# Fitting a helical minibinder to an adenine-specific methyltransferase

How can a helix, whose backbone hydrogen bonds are mostly spent on itself, hold on to a sheet? Its side chains must do the work, and this site on a bacterial adenine-specific methyltransferase offered them a mixed surface: valine-rich strands, several phenylalanines and a scattering of charges.

The target sequence was: MKTELTLNVLQTMNTQEYEDIRAAGSDERRELTHAVMRELDAPDNWTMNGEYGSEFGGFFPVQVRFTPAHERFHLALCSPGDVSQVWVLVLVNAGGEPFAVVQVQRRFAPEAVSHSLALAASLDAQGYSVSDIIHILMAEGSQT

The binder began as this 63-residue sequence: MVQEKVNELISDIFKKKPKTYEEYLKIENKHFEELIKENGDKEDIKEAKAIFKIVARLWFREQ

The predicted pose of the binder on its target:
């Protein structure tokens, strides 16, 4: 299908739509990824990459990775999987440990994602460790 | 909260360091059963299942 896809499909897709969207080379996946990226503000000097789909074995139709220039850690926004209705933001240290789920959203809330990214960038610039950044981001997510 | 329960699982696997998927599943199932016992919300259960797959993939790092 070459028609523009709305992000709502990620919240409502059936099993067949899920499989079609996440298939290798899917035009729908690419278009949805760009739509997600347009809603997000990456911190200055961080990269935002929607082509990094293999980190989780292609399970998520949309995944967007946010990496500081030093690449000491990254965050990944993962769209709902098969029948799930949640978006998940994960922080992963280089080398894979530590990692944590720092935000869960029942509906796509790009402002909250961008806020967590800005906070992570601020803490990183101040010299906080990855573990401290995780702890602080998790505390912020719990408040709202 | 689903997020809190997921991070409890993550904390437990860092402590126990399961080496096989079978060992991991024993830990995951314990946390899943606690979630069901504490909360009958169908949506929370679906959310937890999806997020637990993330945890498994990060811990074993799919190649």
């Amino acid at each position: 299908m070459k028609t523009e896809l709305t992000l709502n499909v990620l919240q409502t897709m059936n099993t067949q739509e899920y499989e079609d969207i996440r298939a290798a080379g899917s035009d729908e996946r690419r278009e949805l990824t760009h739509a997600v990226m347009r809603e997000l503000d990456a911190p200055d000097n961080w990269t935002m990459n929607g082509e990094y789909g293999s980190e989780f074995g292609g399970f998520f139709p949309v995944q967007v990775r946010f990496t500081p220039a030093h690449e000491r850690f990254h965050l990944a926004l993962c769209s709902p999987g098969d029948v799930s209705q949640v978006w998940v933001l994960v922080l992963v240290n280089a080398g894979g440990e530590p990692f944590a789920v720092v935000q869960v959203q029942r509906r796509f809330a790009p402002e909250a994602v961008s806020h967590s990214l800005a906070l992570a960038a601020s803490l990183d610039a101040q010299g906080y460790s990855v573990s401290d950044i995780i702890h602080i981001l998790m505390a912020e997510g719990s408040q709202t | 909260m689903v997020q809190e329960k997921v991070n409890e699982l993550i904390s437990d696997i860092f402590k126990k360091k399961p080496k096989t998927y079978e060992e991991y599943l024993k830990i995951e199932n314990k946390h899943f059963e606690e979630l069901i016992k504490e909360n009958g919300d169908k949506e929370d259960i679906k959310e937890a299942k999806a997020i637990f797959k993330i945890v498994a993939r990060l811990w074993f790092r799919e190649q």

Nothing was tested at the bench, so every structure and change in binding described here was a computed prediction. Each candidate was built from and compared with the best design so far, called the parent sequence.

## Helices 1 and 3 against the sheet

The first candidate, Q3L+I54V, was predicted to bind about as well as the parent sequence, which was kept. In binder helix 1, Q3 had hydrogen-bonded to the backbone of target V102, whereas leucine lay against target V101, V102 and M138. In helix 3, shortening I54 preserved contact with target F60 but gave up V88. A gain and a loss may have cancelled.

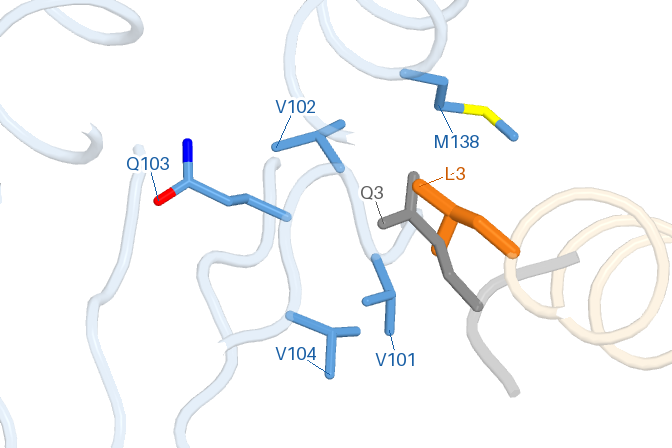
Q3L is shown near target V101, V102 and M138, with the old side chain gray, the new one orange and target residues blue. In every panel, a dashed line is a polar contact in that particular model; the description keeps to bonds found in a majority of the models.

D44P+I51L was expected to reduce affinity and was dropped. Binder D44 had formed a salt bridge with target R106, and I51 had rested on target V86, V101 and V104. The candidate could not be placed reliably. Proline removes the charge and leucine branches differently from isoleucine, so either might have disturbed the fit of helix 3.

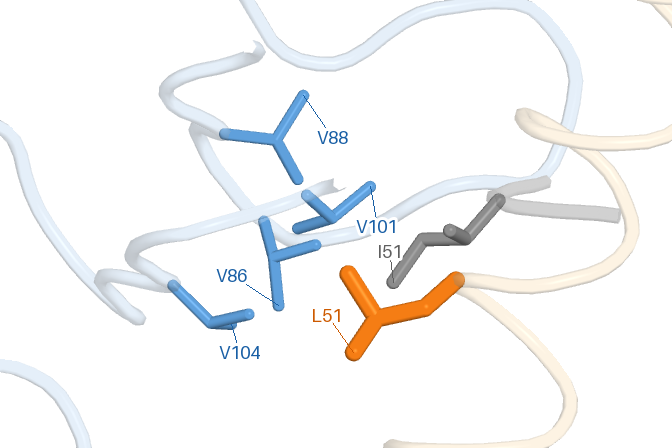
I51L is shown with target V86, V88, V101 and V104.

With I10Y+D44Q, the binder was predicted to bind more weakly, and the parent sequence stayed. I10 had touched target A100 from helix 1, but the new arrangement was uncertain. Tyrosine may have been too bulky there, while neutral glutamine could not reproduce the salt bridge to target R106.

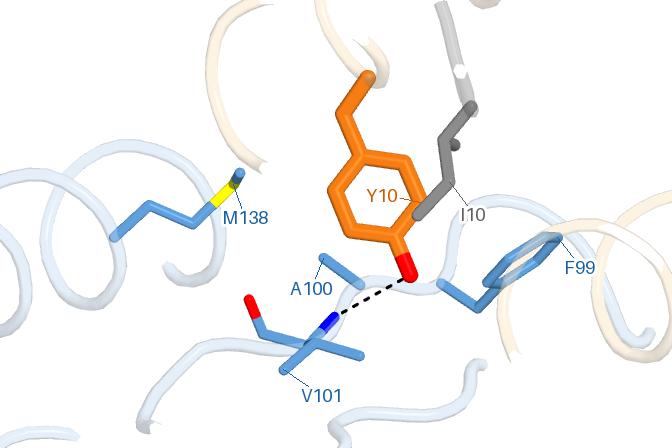
I10Y is shown with target F99, A100, V101 and M138.

F14L+L58W left predicted affinity essentially unchanged and was not adopted. On helix 1, F14 had spanned target E97, P98 and F99, of which leucine reached only E97. On helix 3, tryptophan kept the contact with target F99 and traded F56 for a hydrogen bond to the G96 backbone. Binder Q3 also lost its hydrogen bond.

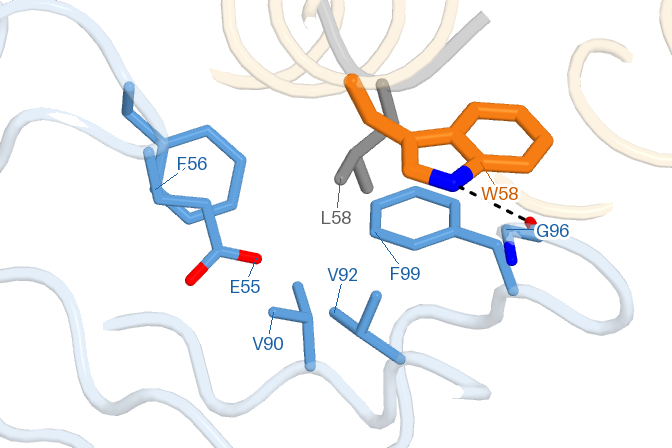
L58W is shown with target F56, V90, V92, G96 and F99.

I10A+I51R was predicted to bind worse and was set aside. No dependable binding mode emerged. Alanine would offer less surface to target A100, and arginine would bring a charge among the target valines that had surrounded I51. Either could be costly.

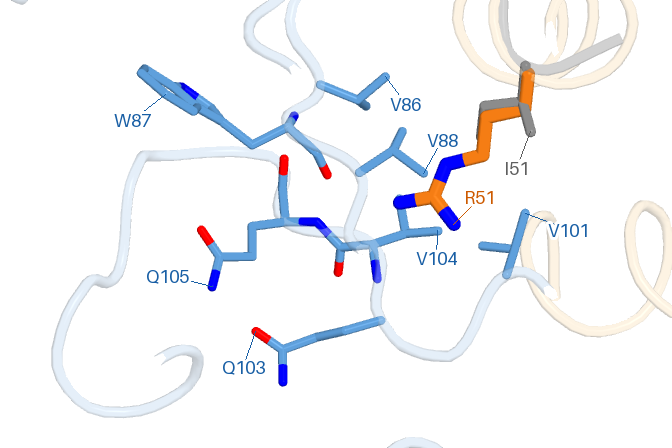
I51R is shown near target V86, V101 and V104, with the variant laid onto the earlier design's pose.

## The C-terminal half of helix 3

L58F was expected to enhance affinity, and this candidate became the parent sequence. Leucine had touched target F56 and F99. Phenylalanine kept both and also reached F60, C78, V90 and V92, suggesting that its ring filled a hydrophobic hollow that leucine had left partly empty. The larger tryptophan had not made those added contacts, although it was tried only alongside another substitution.

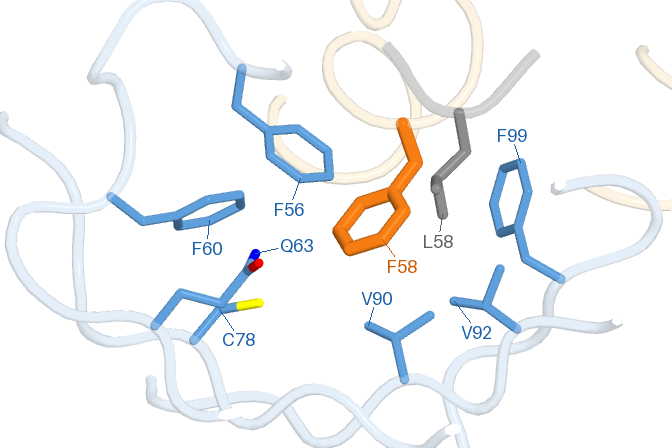
L58F is shown with target F56, F60, C78, V90, V92 and F99.

K53P+R57Y was predicted to bind much more tightly, and both substitutions were carried forward. In the parent sequence, K53 had lain against target F59 and V83, and R57 against F59. Tyrosine now met target F60 and hydrogen-bonded to target Q63, an environment suited to a ring with a polar tip. Proline only grazed target F56.

Contacts shifted elsewhere too: binder Q3 gained target V104 and a hydrogen bond to the M138 backbone, binder Y21 reached target F56, and binder E47 left target V86 and V104. Proline can bend a helix and may have helped reseat this one, but neither substitution was tried alone.

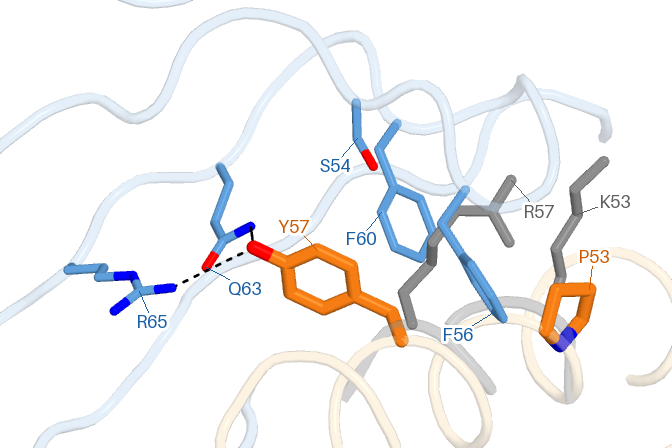
K53P+R57Y is shown near target F56, F60 and Q63, with the old binder laid onto the new pose.

E62Q made no appreciable difference to predicted binding, so glutamate stayed. It had formed a salt bridge with target R65 and touched V92, whereas glutamine merely brushed target G96, E97 and F99. Perhaps the ion pair did little more than repay the cost of shedding water.

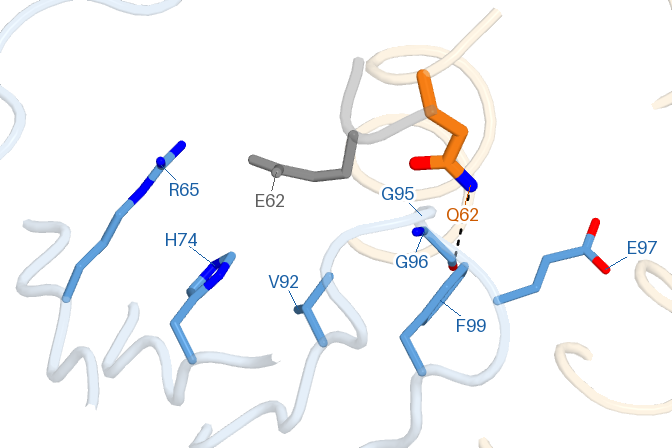
E62Q is shown with target R65, V92, G96, E97 and F99.

## The valine patch and its borders

Q3L, this time alone, was expected to reduce affinity and was not kept. Leucine touched target V101, V102, V104 and M138 but could not supply glutamine's hydrogen bond to the M138 backbone. That bond may have been worth more than the added packing. The earlier, neutral result had involved a second substitution and a parent sequence in which Q3 bonded elsewhere.

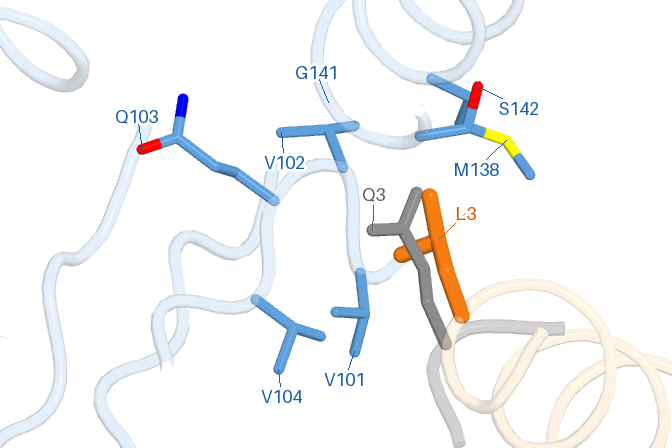
Q3L is shown with target V101, V102, V104 and M138.

I51Y+E62L was predicted to bind far worse and was discarded, with no credible complex to inspect. I51 had nestled among target V86, V88 and V104, where tyrosine may not have fitted. Leucine gave up the salt bridge to target R65, but E62Q had suggested that this loss was tolerable, which cast more suspicion on I51Y.

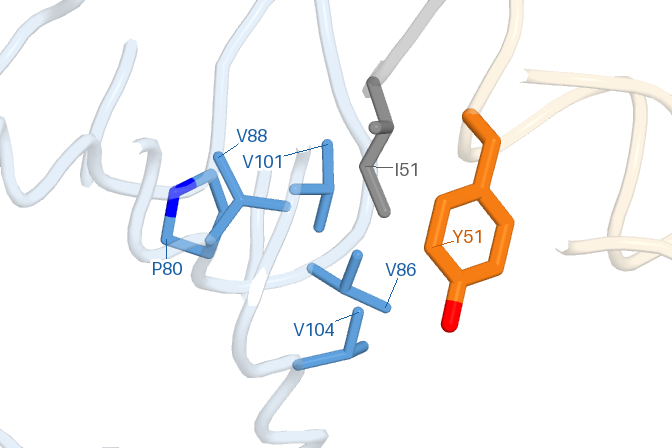
I51Y is shown with target P80, V86, V88, V101 and V104.

For E47R+Q63F, the prediction was weaker binding, and the parent sequence stood. Binder E47 had paired with target R106. Arginine put two positive charges together, and the salt bridge from binder D44 disappeared as well. At the binder's tail, phenylalanine settled against target G96 and F99, where glutamine had only skimmed G95 and G96. Repulsion plausibly outweighed that packing.

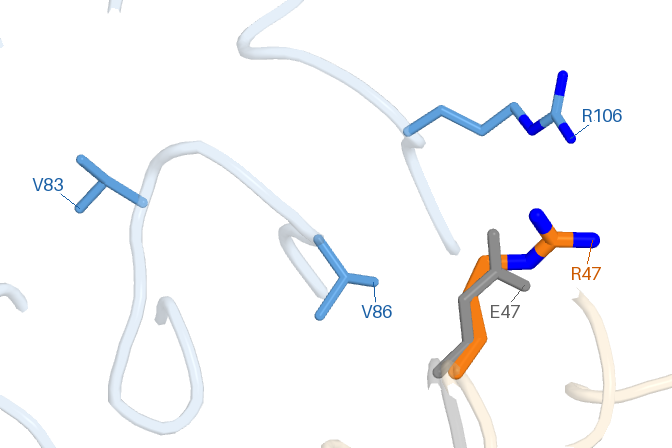
E47R is shown with target V83, V86 and R106.

E47Q+F58D was expected to reduce affinity sharply and went no further. Its position on the target was unresolved. Glutamine removed a charged partner of target R106, while aspartate replaced the ring that had sat among target A76, C78, V90, V92 and F99. Burying a carboxylate there would probably be expensive.

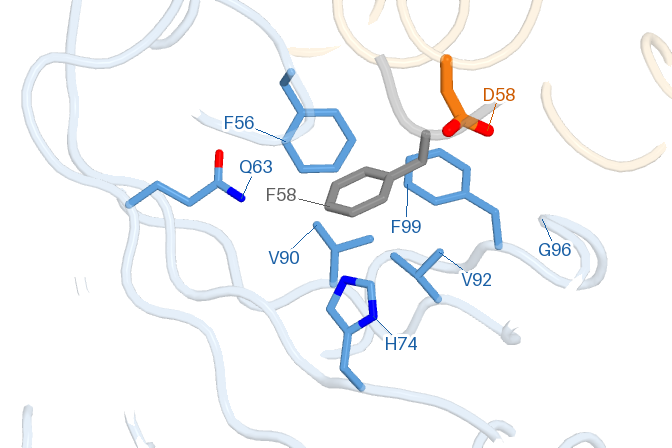
F58D is shown with target F56, V90, V92 and F99.

## Helix 1 and the middle of helix 3

N7W+I54W was predicted to bind much more weakly and was rejected. Binder N7 had hydrogen-bonded to the backbone of target V101 and touched M138, while I54 had met target F60 and P80. The two indole rings may have crowded the interface, though there was no trustworthy structure to confirm it.

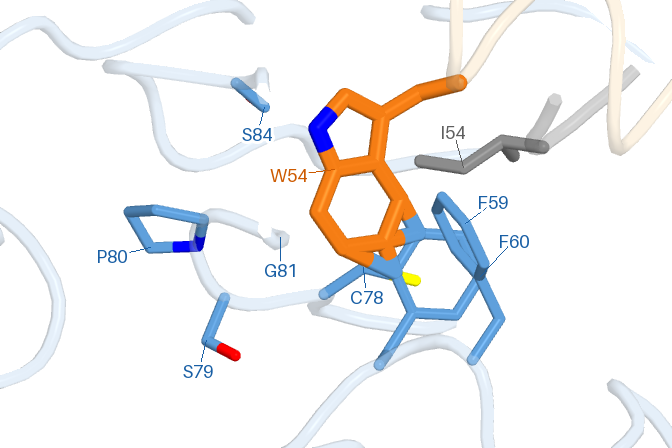
I54W is shown with target F59, F60, C78 and P80.

I10F was predicted to bind far worse, so isoleucine remained. Both side chains touched target F99 and A100, and the local contacts therefore did not explain the result. However, binder Q3 lost its hydrogen bond to target M138, binder D44 its salt bridge to target R106, and binder V55 its contact with target F99. The ring may have nudged both helices out of place.

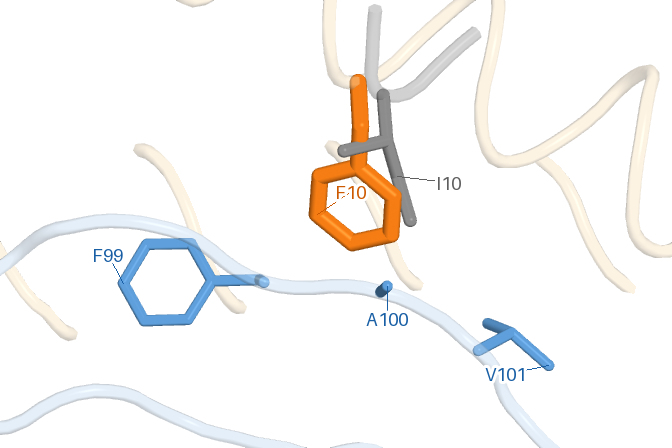
I10F is shown with target F99, A100 and V101.

A large reduction in affinity was expected from N7Y+E62T, which was passed over. Its placement was unreliable, but tyrosine probably could not reproduce asparagine's short reach to the backbone of target V101. Threonine also removed the charge facing target R65.

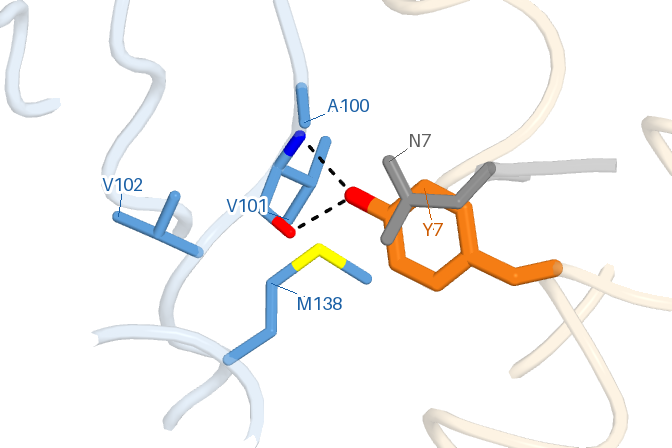
N7Y is shown with target A100, V101, V102 and M138.

F14M+A48V was predicted to bind better and became the parent sequence. Methionine retained target P98 and F99 while leaving E97. Binder position 48 made no consistent target contact before or after, although neighboring E47 regained target V86. A flexible methionine might have fitted more comfortably, or valine might have adjusted helix 3, but the contacts did not settle the cause.

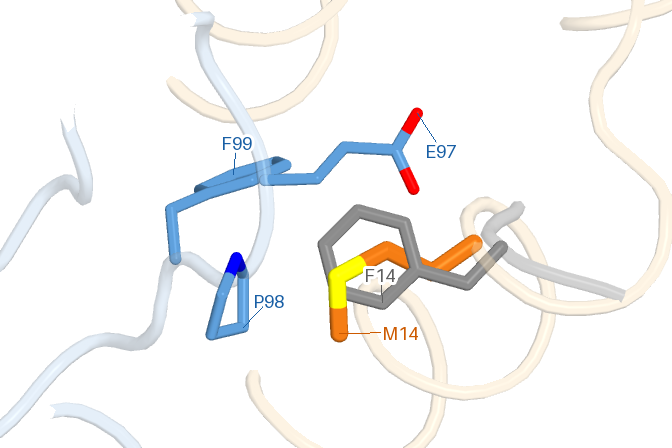
F14M is shown with target E97, P98 and F99.

V55Y was predicted to bind far more weakly and was abandoned. Valine had rested against target F99, and with tyrosine no convincing complex formed. There may have been room only for a compact side chain.

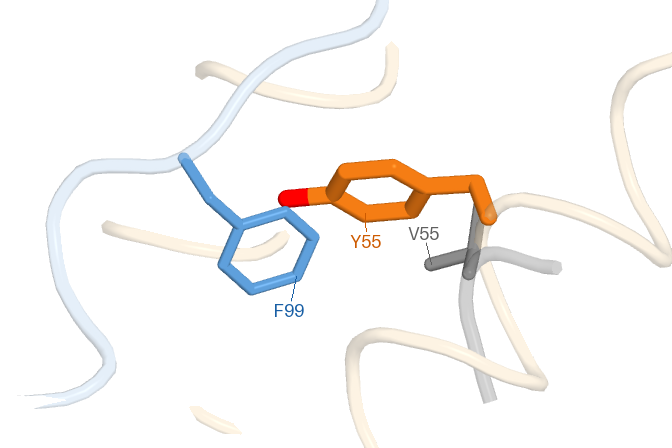
V55Y is shown with target F99.

N7V was expected to reduce affinity, so asparagine was retained. Valine still touched target M138 but lost both the packing and the backbone hydrogen bond at V101. Binder Q3 switched its own hydrogen bond from target M138 to V101. Since valine is close to asparagine in size, polarity appeared to matter here as well as bulk.

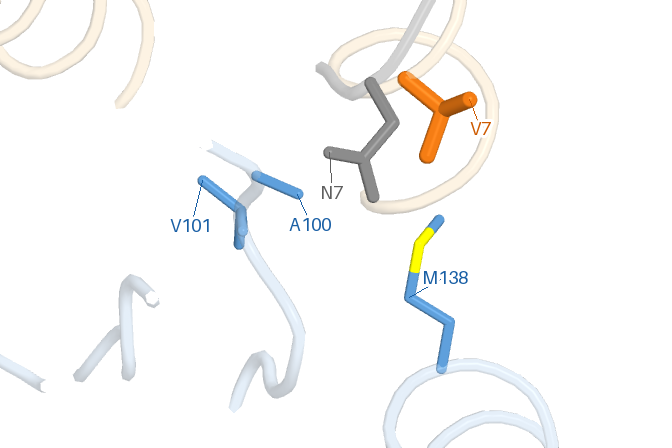
N7V is shown with target A100, V101 and M138.

## The whole interface

The best design carried F14M+A48V+K53P+R57Y+L58F and was predicted to bind far better than the starting design, with a confidently modelled interface.

Its sequence was: MVQEKVNELISDIMKKKPKTYEEYLKIENKHFEELIKENGDKEDIKEVKAIFPIVAYFWFREQ

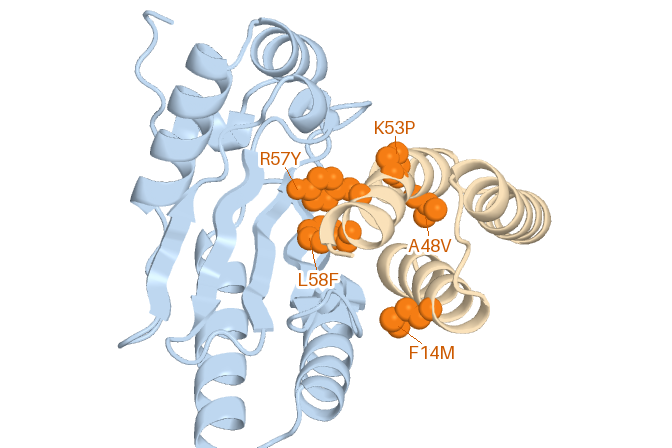
The final complex is shown with the target pale blue, the binder pale orange and the side chains that differ from the start as orange spheres.

On binder helix 3, the predictions favored phenylalanine at 58, in the hollow around target C78, V90 and F99, supported by the compact, branched I51, I54 and V55. They also favored Y57 against target F60, though only tested together with P53. Acidic side chains at binder positions 44 and 47 suited target R106, while the charge at binder position 62 appeared dispensable.

On helix 1, they favored the amides of Q3 and N7 for hydrogen bonds to the target backbone, isoleucine at 10, and M14 in company with V48 on helix 3. They argued against aromatic rings at binder positions 10 and 55 and, on the less direct evidence of paired substitutions, against large rings at 7, 51 and 54, charges at 51 and 58, and a positive side chain facing target R106.